Client: An arginine on one helix of my target, a kinesin light chain from Petrosaviidae, is surrounded by residues from both chains of my antibody Fv.

The target sequence is: MSKDPKDQSVLMLHLAVTLYHLRQDEEAEKLALEVVQVREESFGKKSLPVGEALDCLVSIQTRLEREDSGILANLKRILSIQEELGCRNEEILTTLKKLLFYVNKMGLKDEKPALQRRLHYLKTRLKQRIPV

The starting design is: VH: QVQLQQSDAELVKPGASVKISCKASGYTSTNNDIHWAKQKPEQGLEWIGYIDLDSGDTKYNEKFKGKATLTADKSSSTAYMQLNSLTSEDSAVYFCKRFEDDHWGQGTTLTVSS VL: DIQMTQSPASLSVSVGETVTITCRASENIFNQVAWYQQKQGKSPQLLVYAARYLIDGVPSRFSGSGSGTQYSLKINSLQSEDFGSYYCQHEYKYPYTFGGGTRLEIK

Structure prediction before any mutation:
């Protein structure tokens, strides 16, 4: 009885990842969008399962060269989830680097300094976690 | 090590102008935005604006447009703030800081009196 | 412009007490809040960035929290060296406005 939307969304995400690796990106995007919606309804919009699905969607949309503004919005959602739920600093760093890339690409000068400041402090904390 | 050294305290008459300096020294970061803030005696902080020390790009709080002018001398790594048409309302301590890593200058006290 | 409403404006408390200072933003600032401590006659010093992350060297009795429009700085087990003024500042979009400040006095 695997009719639970939560369990079904796991299988759907695996399929989206598989389609992405098979270079069937349009089909992967459609499925990843559905996974995001199902997980929002099942786990809440600010949940780790939603963040995982959004990260997959961002990878697909980046390769499809979707609108930069849409990808940026999804990255901001991922960051918000990671910070609210206390994800590891390495994961947050990865998201911040992706955000900075798109902010630079889009010429959003007013958003860049705050991201650089966050990145500066996060890099410092990560170096302290792995002393030589 | 980054250090920000501000110019000495100023005592000036109403209607005059003053130019406060903020010299950055030490290791250069990827972002050299110098922010300026005003603090009147026993009052809070007000954000004035910033200047990018490398490009000269500026942004101002609308409240301070016409009052403050931010400039930079890249060769000396110095930011300047000129304050015009001074009144007693301009008496305050003025701070500069490098935004990215939060290094502050020591503050410059401006006293405007007749 | 984004307004930052900070409260209380002043507070007189004893060593060992717990203090909470709040800032309300007039719109969502997406956790882009910094908290500063300023000792009498000194420049401000950053305590917390991005609403909740302590700067290295800041005692663990300090903590930042909040999201959306509501943010707080909490000081557990207040020490005598904690007196001074505290300010929030948003870093979401220009102008980067400060809260009105909180003067913390030790009884």
């Amino acid at each position: 009885m695997s009719k639970d939307p939560k369990d079904q969304s796991v299988l759907m995400l695996h399929l989206a990842v598989t389609l992405y690796h098979l270079r069937q990106d349009e089909e992967a995007e459609k499925l990843a969008l559905e996974v995001v919606q199902v997980r929002e309804e099942s786990f809440g919009k600010k949940s780790l399962p939603v963040g995982e699905a959004l990260d997959c969607l961002v990878s697909i949309q980046t390769r499809l060269e979707r609108e930069d503004s849409g990808i940026l919005a999804n990255l901001k959602r991922i960051l918000s989830i990671q910070e609210e739920l206390g994800c590891r600093n390495e994961e947050i760093l990865t998201t911040l680097k992706k955000l900075l890339f798109y902010v630079n690409k889009m010429g959003l000068k007013d958003e860049k300094p705050a991201l650089q400041r966050r990145l500066h402090y996060l890099k410092t904390r990560l170096k302290q976690r792995i002393p030589v | 090590q980054v250090q920000l050294q501000q110019s000495d305290a100023e005592l000036v008459k109403p209607g005059a102008s003053v130019k406060i300096s903020c010299k950055a020294s030490g290791y250069t970061s990827t972002n050299n935005d110098i922010h300026w803030a005003k603090q009147k005696p026993e009052q809070g902080l007000e954000w004035i604006g910033y200047i990018d020390l490398d490009s000269g790009d500026t942004k101002y709080n609308e409240k301070f447009k016409g009052k403050a002018t931010l400039t930079a001398d890249k060769s000396s790594s110095t930011a300047y703030m000129q304050l015009n048409s001074l009144t007693s309302e301009d008496s305050a301590v003025y701070f500069c800081k490098r935004f990215e890593d939060d290094h502050w200058g020591q503050g410059t006290t401006l006293t405007v009196s007749s | 412009d984004i307004q930052m409403t900070q409260s209380p404006a002043s507070l007189s408390v004893s060593v060992g007490e717990t203090v909470t200072i709040t800032c309300r933003a007039s719109e969502n600032i997406f956790n882009q809040v910094a908290w500063y401590q300023q000792k009498q006659g000194k420049s401000p010093q950053l305590l917390v960035y991005a609403a909740r992350y302590l700067i290295d060297g800041v005692p663990s009795r300090f903590s930042g929290s909040g999201s959306g429009t509501q943010y707080s700085l909490k000081i557990n087990s207040l020490q005598s060296e904690d007196f001074g003024s505290y300010y929030c500042q948003h870093e979401y979009k220009y102008p980067y406005t400060f809260g009105g400040g909180t003067r913390l006095e030790i009884k």

Consultant: That is target R117, which forms salt bridges with HC D102 and LC E91. HC and LC mark the binder's heavy and light chains, numbered sequentially along each; other residues are the target's. However plausible, all structures and outcomes here are computed, not measured.

Client: How does the first trial, HC D102Y + LC A50Y, compare with the start?

Consultant: It is predicted to bind more weakly. Tyrosine cannot replace HC D102's salt bridge to R117, and it adds bulk where LC A50 grazes R118. Either could matter, and no reliable pose emerges.

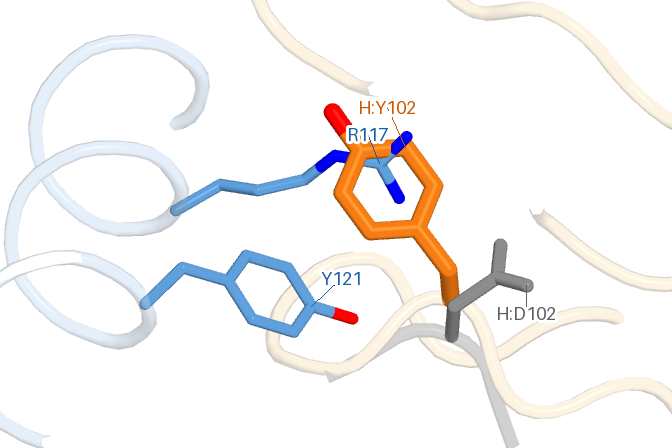
HC D102Y, overlaid on the earlier pose near R117 and Y121, with the old side chain gray, the new orange and target residues blue. Each close-up shows one of several predicted models, with close polar atoms joined by dashes; the discussion ignores those that don't recur across predictions.

Client: After HC D33S, how well does it bind?

Consultant: It is expected to do about as well as before. The aspartate only brushes P113 and serine makes no steady contact, so little seems to depend on this side chain.

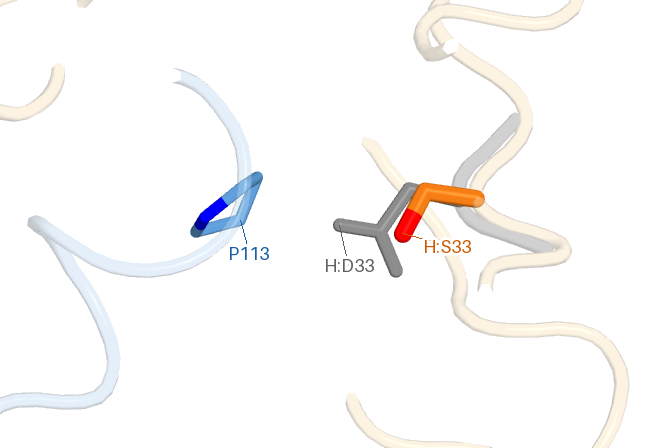
HC D33S beside target P113.

Client: Could LC Y49K weaken the interaction?

Consultant: Yes, it is predicted to. This framework tyrosine packs against Y121. Lysine's pose is uncertain, but swapping a ring for a positive charge near several target arginines plausibly hurts.

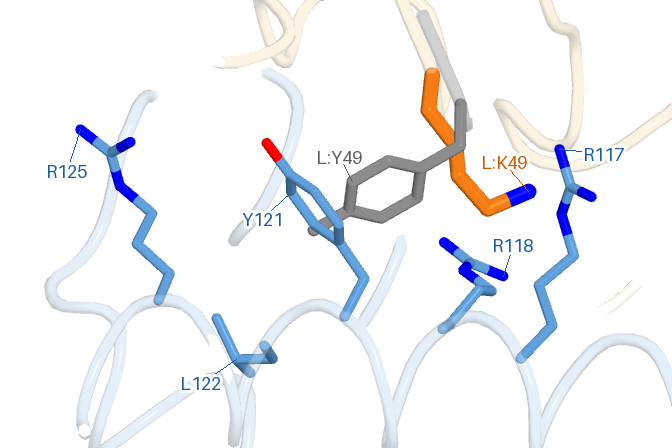
LC Y49K near target R117, R118 and Y121.

Client: How does HC F99G + LC Y49R compare?

Consultant: Weaker binding is predicted, with no dependable pose. Glycine removes the CDR-H3 ring lying against P113, A114 and R117, while arginine replaces the ring against Y121. Their effects cannot be separated.

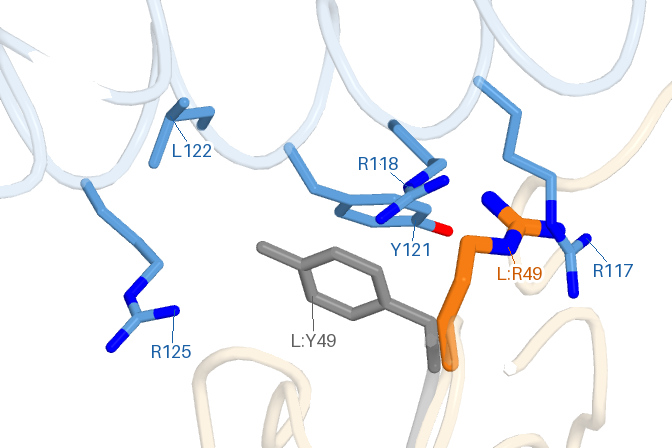
LC Y49R, overlaid on the earlier pose near target R117, R118 and Y121.

Client: How well does it bind after LC Y53V?

Consultant: Much as before, by prediction, though the variant's pose is doubtful. The tyrosine hardly reaches E83 and I92, so there may be little to lose in this design.

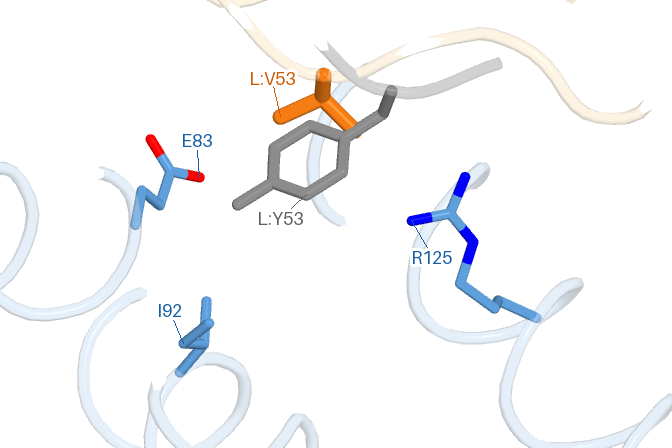
LC Y53V near target E83 and I92.

Client: Could LC Y94I weaken it?

Consultant: Yes, that is the prediction. The CDR-L3 tyrosine rests against D110, and a shorter, branched side chain may cover it less well. The model cannot place the variant reliably.

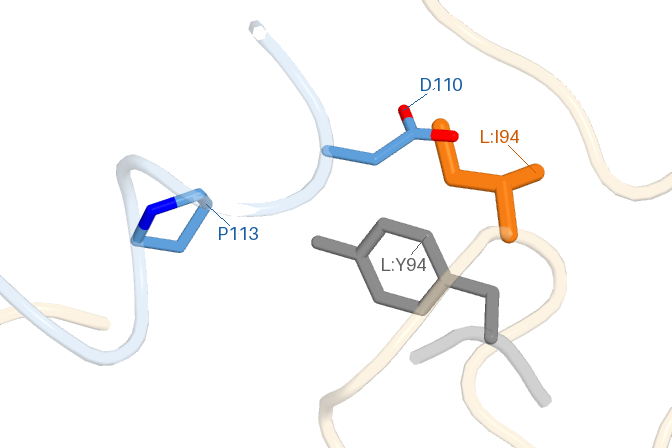
LC Y94I near target D110 and P113.

Client: Describe the binding of HC F99W + LC I55L.

Consultant: It is modelled as weaker, without a settled pose. Tryptophan could crowd phenylalanine's place against P113, A114 and R117, or leucine could disturb LC I55's packing on Y121.

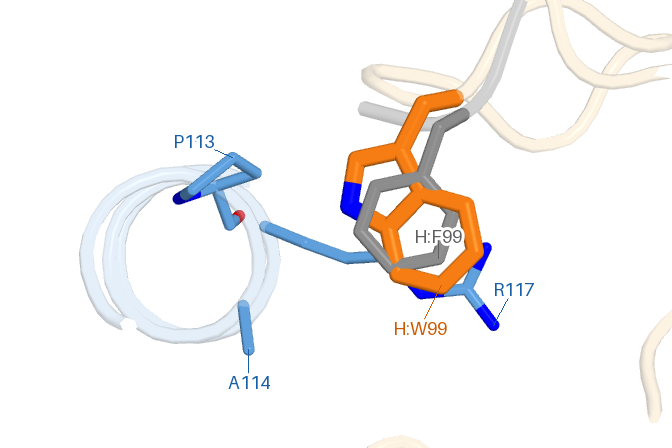
HC F99W, overlaid on the earlier pose near target P113, A114 and R117.

Client: And after HC F99W + LC R52M?

Consultant: It is predicted to bind less well, again with an unclear pose. LC R52 only skims E83 and E84. The shared tryptophan is the natural suspect, although no trial isolates it.

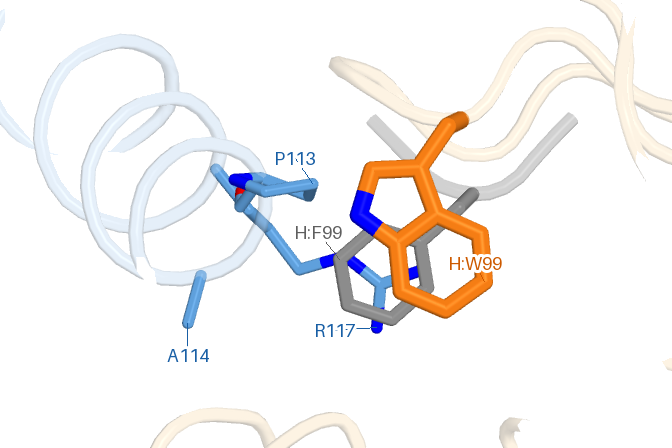
HC F99W against target P113, A114 and R117.

Client: Could HC E100D + LC Y53W weaken binding?

Consultant: Unlikely; it is expected to stay similar. Both positions go from glancing contact to packing, HC D100 on H120 and LC W53 on I92 and R125. However, HC D101 leaves H120 and LC Y36 loses its hydrogen bond to R117, so gains and losses may cancel. The start remains the best design so far.

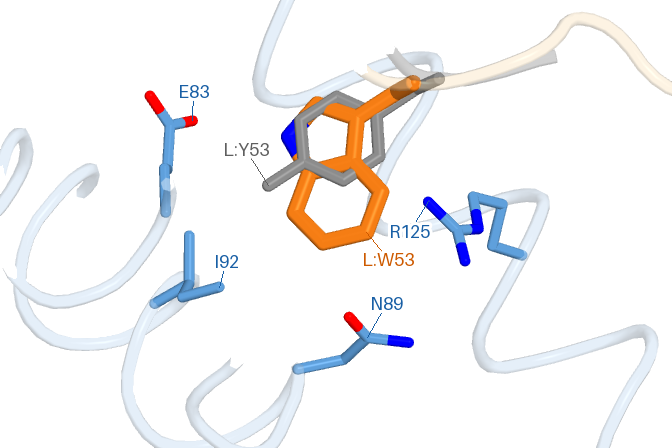
LC Y53W near target E83, I92 and R125.

Client: How does LC N31R compare with it?

Consultant: It is predicted to bind far more tightly and becomes the best design so far. The CDR-L1 asparagine scarcely meets E83, whereas the longer arginine packs on E84. HC D102 also gains a hydrogen bond to Y121, and LC E91 packs on R117. No salt bridge to E84 appears, so the benefit may come from overall seating rather than charge.

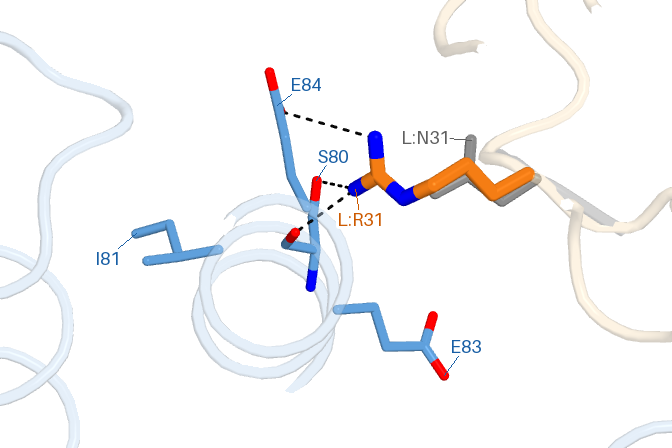
LC N31R near target E83 and E84.

Client: After adding LC R31D + LC Y49F, how well does it bind?

Consultant: Better still, the predictions say, and both edits carry forward. The pose shifts, and LC F49 packs on R117 and R118 as well as Y121. LC F30 gains packing on K76, LC Q32 on L115 and LC A50 on R118. This apparently outweighs losses that include the HC K59 salt bridge to D110 and the HC N31 hydrogen bond to Q116. LC D31 gives up the E84 contact and sits near the like-charged E83, so its contacts do not explain the improvement.

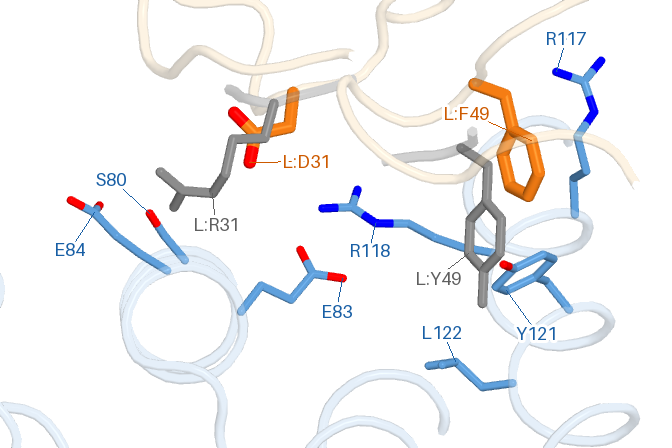
LC R31D + LC Y49F near target E83, E84, R117, R118 and Y121.

Client: Could HC D57Q + LC Y94K weaken that design?

Consultant: Yes, it is expected to weaken it greatly, leaving no trustworthy pose. HC D57 has no steady contact in this model, while LC Y94 packs on D110 and makes a backbone hydrogen bond with it. Losing the ring may cost more than a positive charge offers, though both edits could contribute.

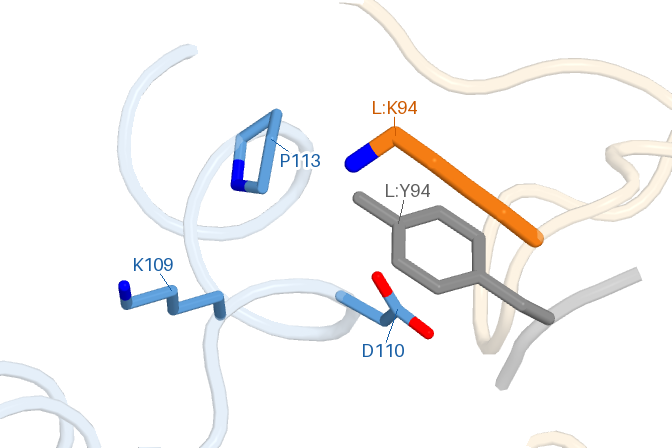
LC Y94K near target K109 and D110.

Client: How does LC F49Y compare with the best design so far?

Consultant: Its predicted binding is far weaker. Tyrosine keeps R118 and Y121 but loses the packing on R117. LC Q32 also leaves L115, and LC Y53 leaves Y121; new hydrogen bonds to Q116 and R125 do not compensate. This edit stands alone, so the hydroxyl appears to suit the shifted pose poorly.

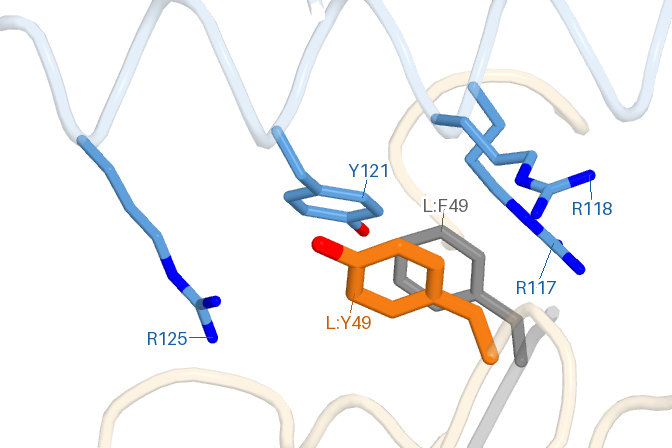
LC F49Y near target R117, R118 and Y121.

Client: How well does it bind after LC D31Y + LC Y94N?

Consultant: Less well, according to the predictions. LC Y31 removes the charge clash and packs on S80 and E83, but LC Y53 loses its hold on E83. LC N94 keeps the backbone hydrogen bond to D110 without the packing, and LC K93 stops packing there too. Either set of losses could be responsible.

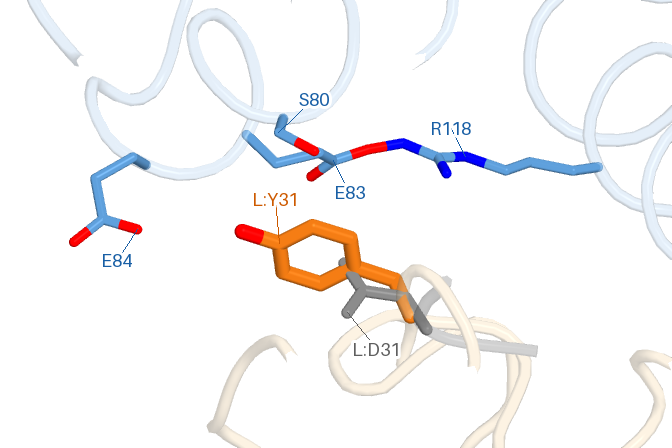
LC D31Y near target S80 and E83.

Client: Could LC F30W + LC L54I weaken the interaction?

Consultant: Unlikely; it is predicted to strengthen it, and both edits join the best design so far. At LC position 30, packing on K76, L79 and L99 becomes packing on K76 and R77, whose long side chains suit a broad ring. LC L54 hardly contacts Y121, whereas LC I54 makes a backbone hydrogen bond with it. LC Q32 trades L115 packing for a hydrogen bond to R118. The credit belongs to the pair.

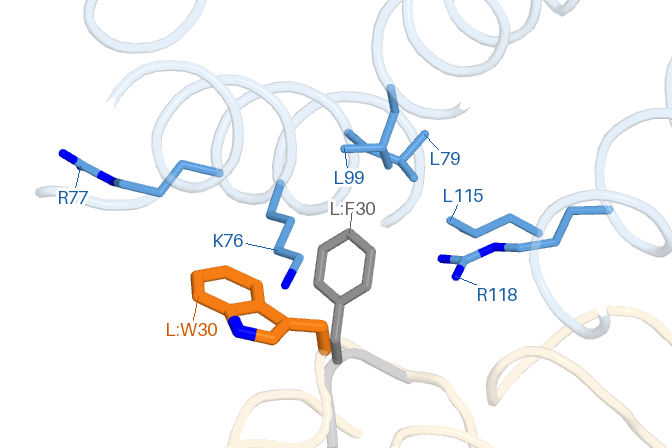
LC F30W near target K76, R77, L79 and L99.

Client: Describe how LC R52K + LC E91R binds by comparison.

Consultant: Far more weakly, by prediction. LC K52 turns a marginal contact into packing and a hydrogen bond to E83's backbone. But LC R91 replaces a salt bridge with a like charge beside R117, and HC F99 stops packing there. HC D102 gains a salt bridge to R117, while HC D57 loses one to K109. Repulsion is the likeliest cause, though it is not isolated.

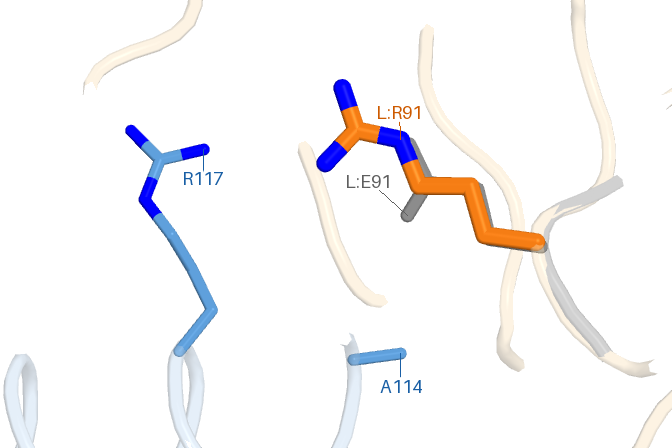
LC E91R near target A114 and R117.

Client: Which design is best overall?

Consultant: The one carrying LC F30W + LC N31D + LC Y49F + LC L54I, with HC unchanged. It is predicted to bind far better than the start, with a confidently modelled interface.

Its sequence is: VH: QVQLQQSDAELVKPGASVKISCKASGYTSTNNDIHWAKQKPEQGLEWIGYIDLDSGDTKYNEKFKGKATLTADKSSSTAYMQLNSLTSEDSAVYFCKRFEDDHWGQGTTLTVSS VL: DIQMTQSPASLSVSVGETVTITCRASENIWDQVAWYQQKQGKSPQLLVFAARYIIDGVPSRFSGSGSGTQYSLKINSLQSEDFGSYYCQHEYKYPYTFGGGTRLEIK

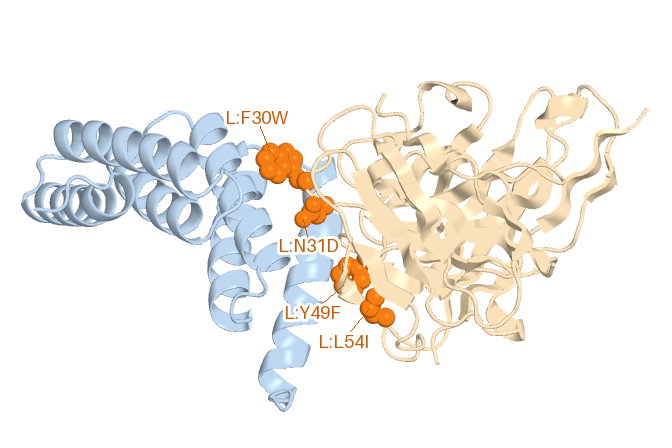
The final complex, with the target pale blue, the binder pale orange and side chains that differ from the start as orange spheres.

Client: What does this target want from a binder?

Consultant: The predictions favor an acid and aromatic rings around R117: LC E91 for the salt bridge, HC F99 across P113, A114 and R117, and LC F49 across R117, R118 and Y121. They also favor LC Y94 against D110, and LC W30 on K76 and R77 together with LC I54. In the final model, LC Y53 spans E83, R118, Y121 and L122, while HC D57 and LC D56 pair with K109 and R125.

LC position 31 shows no simple charge preference. HC position 33 and LC position 53 look tolerant, but only in the starting design. The predictions argue against positive charge at LC positions 49 and 91, restoring tyrosine at LC position 49, and removing the ring at LC position 94. Evidence from paired edits also discourages shrinking or enlarging HC F99.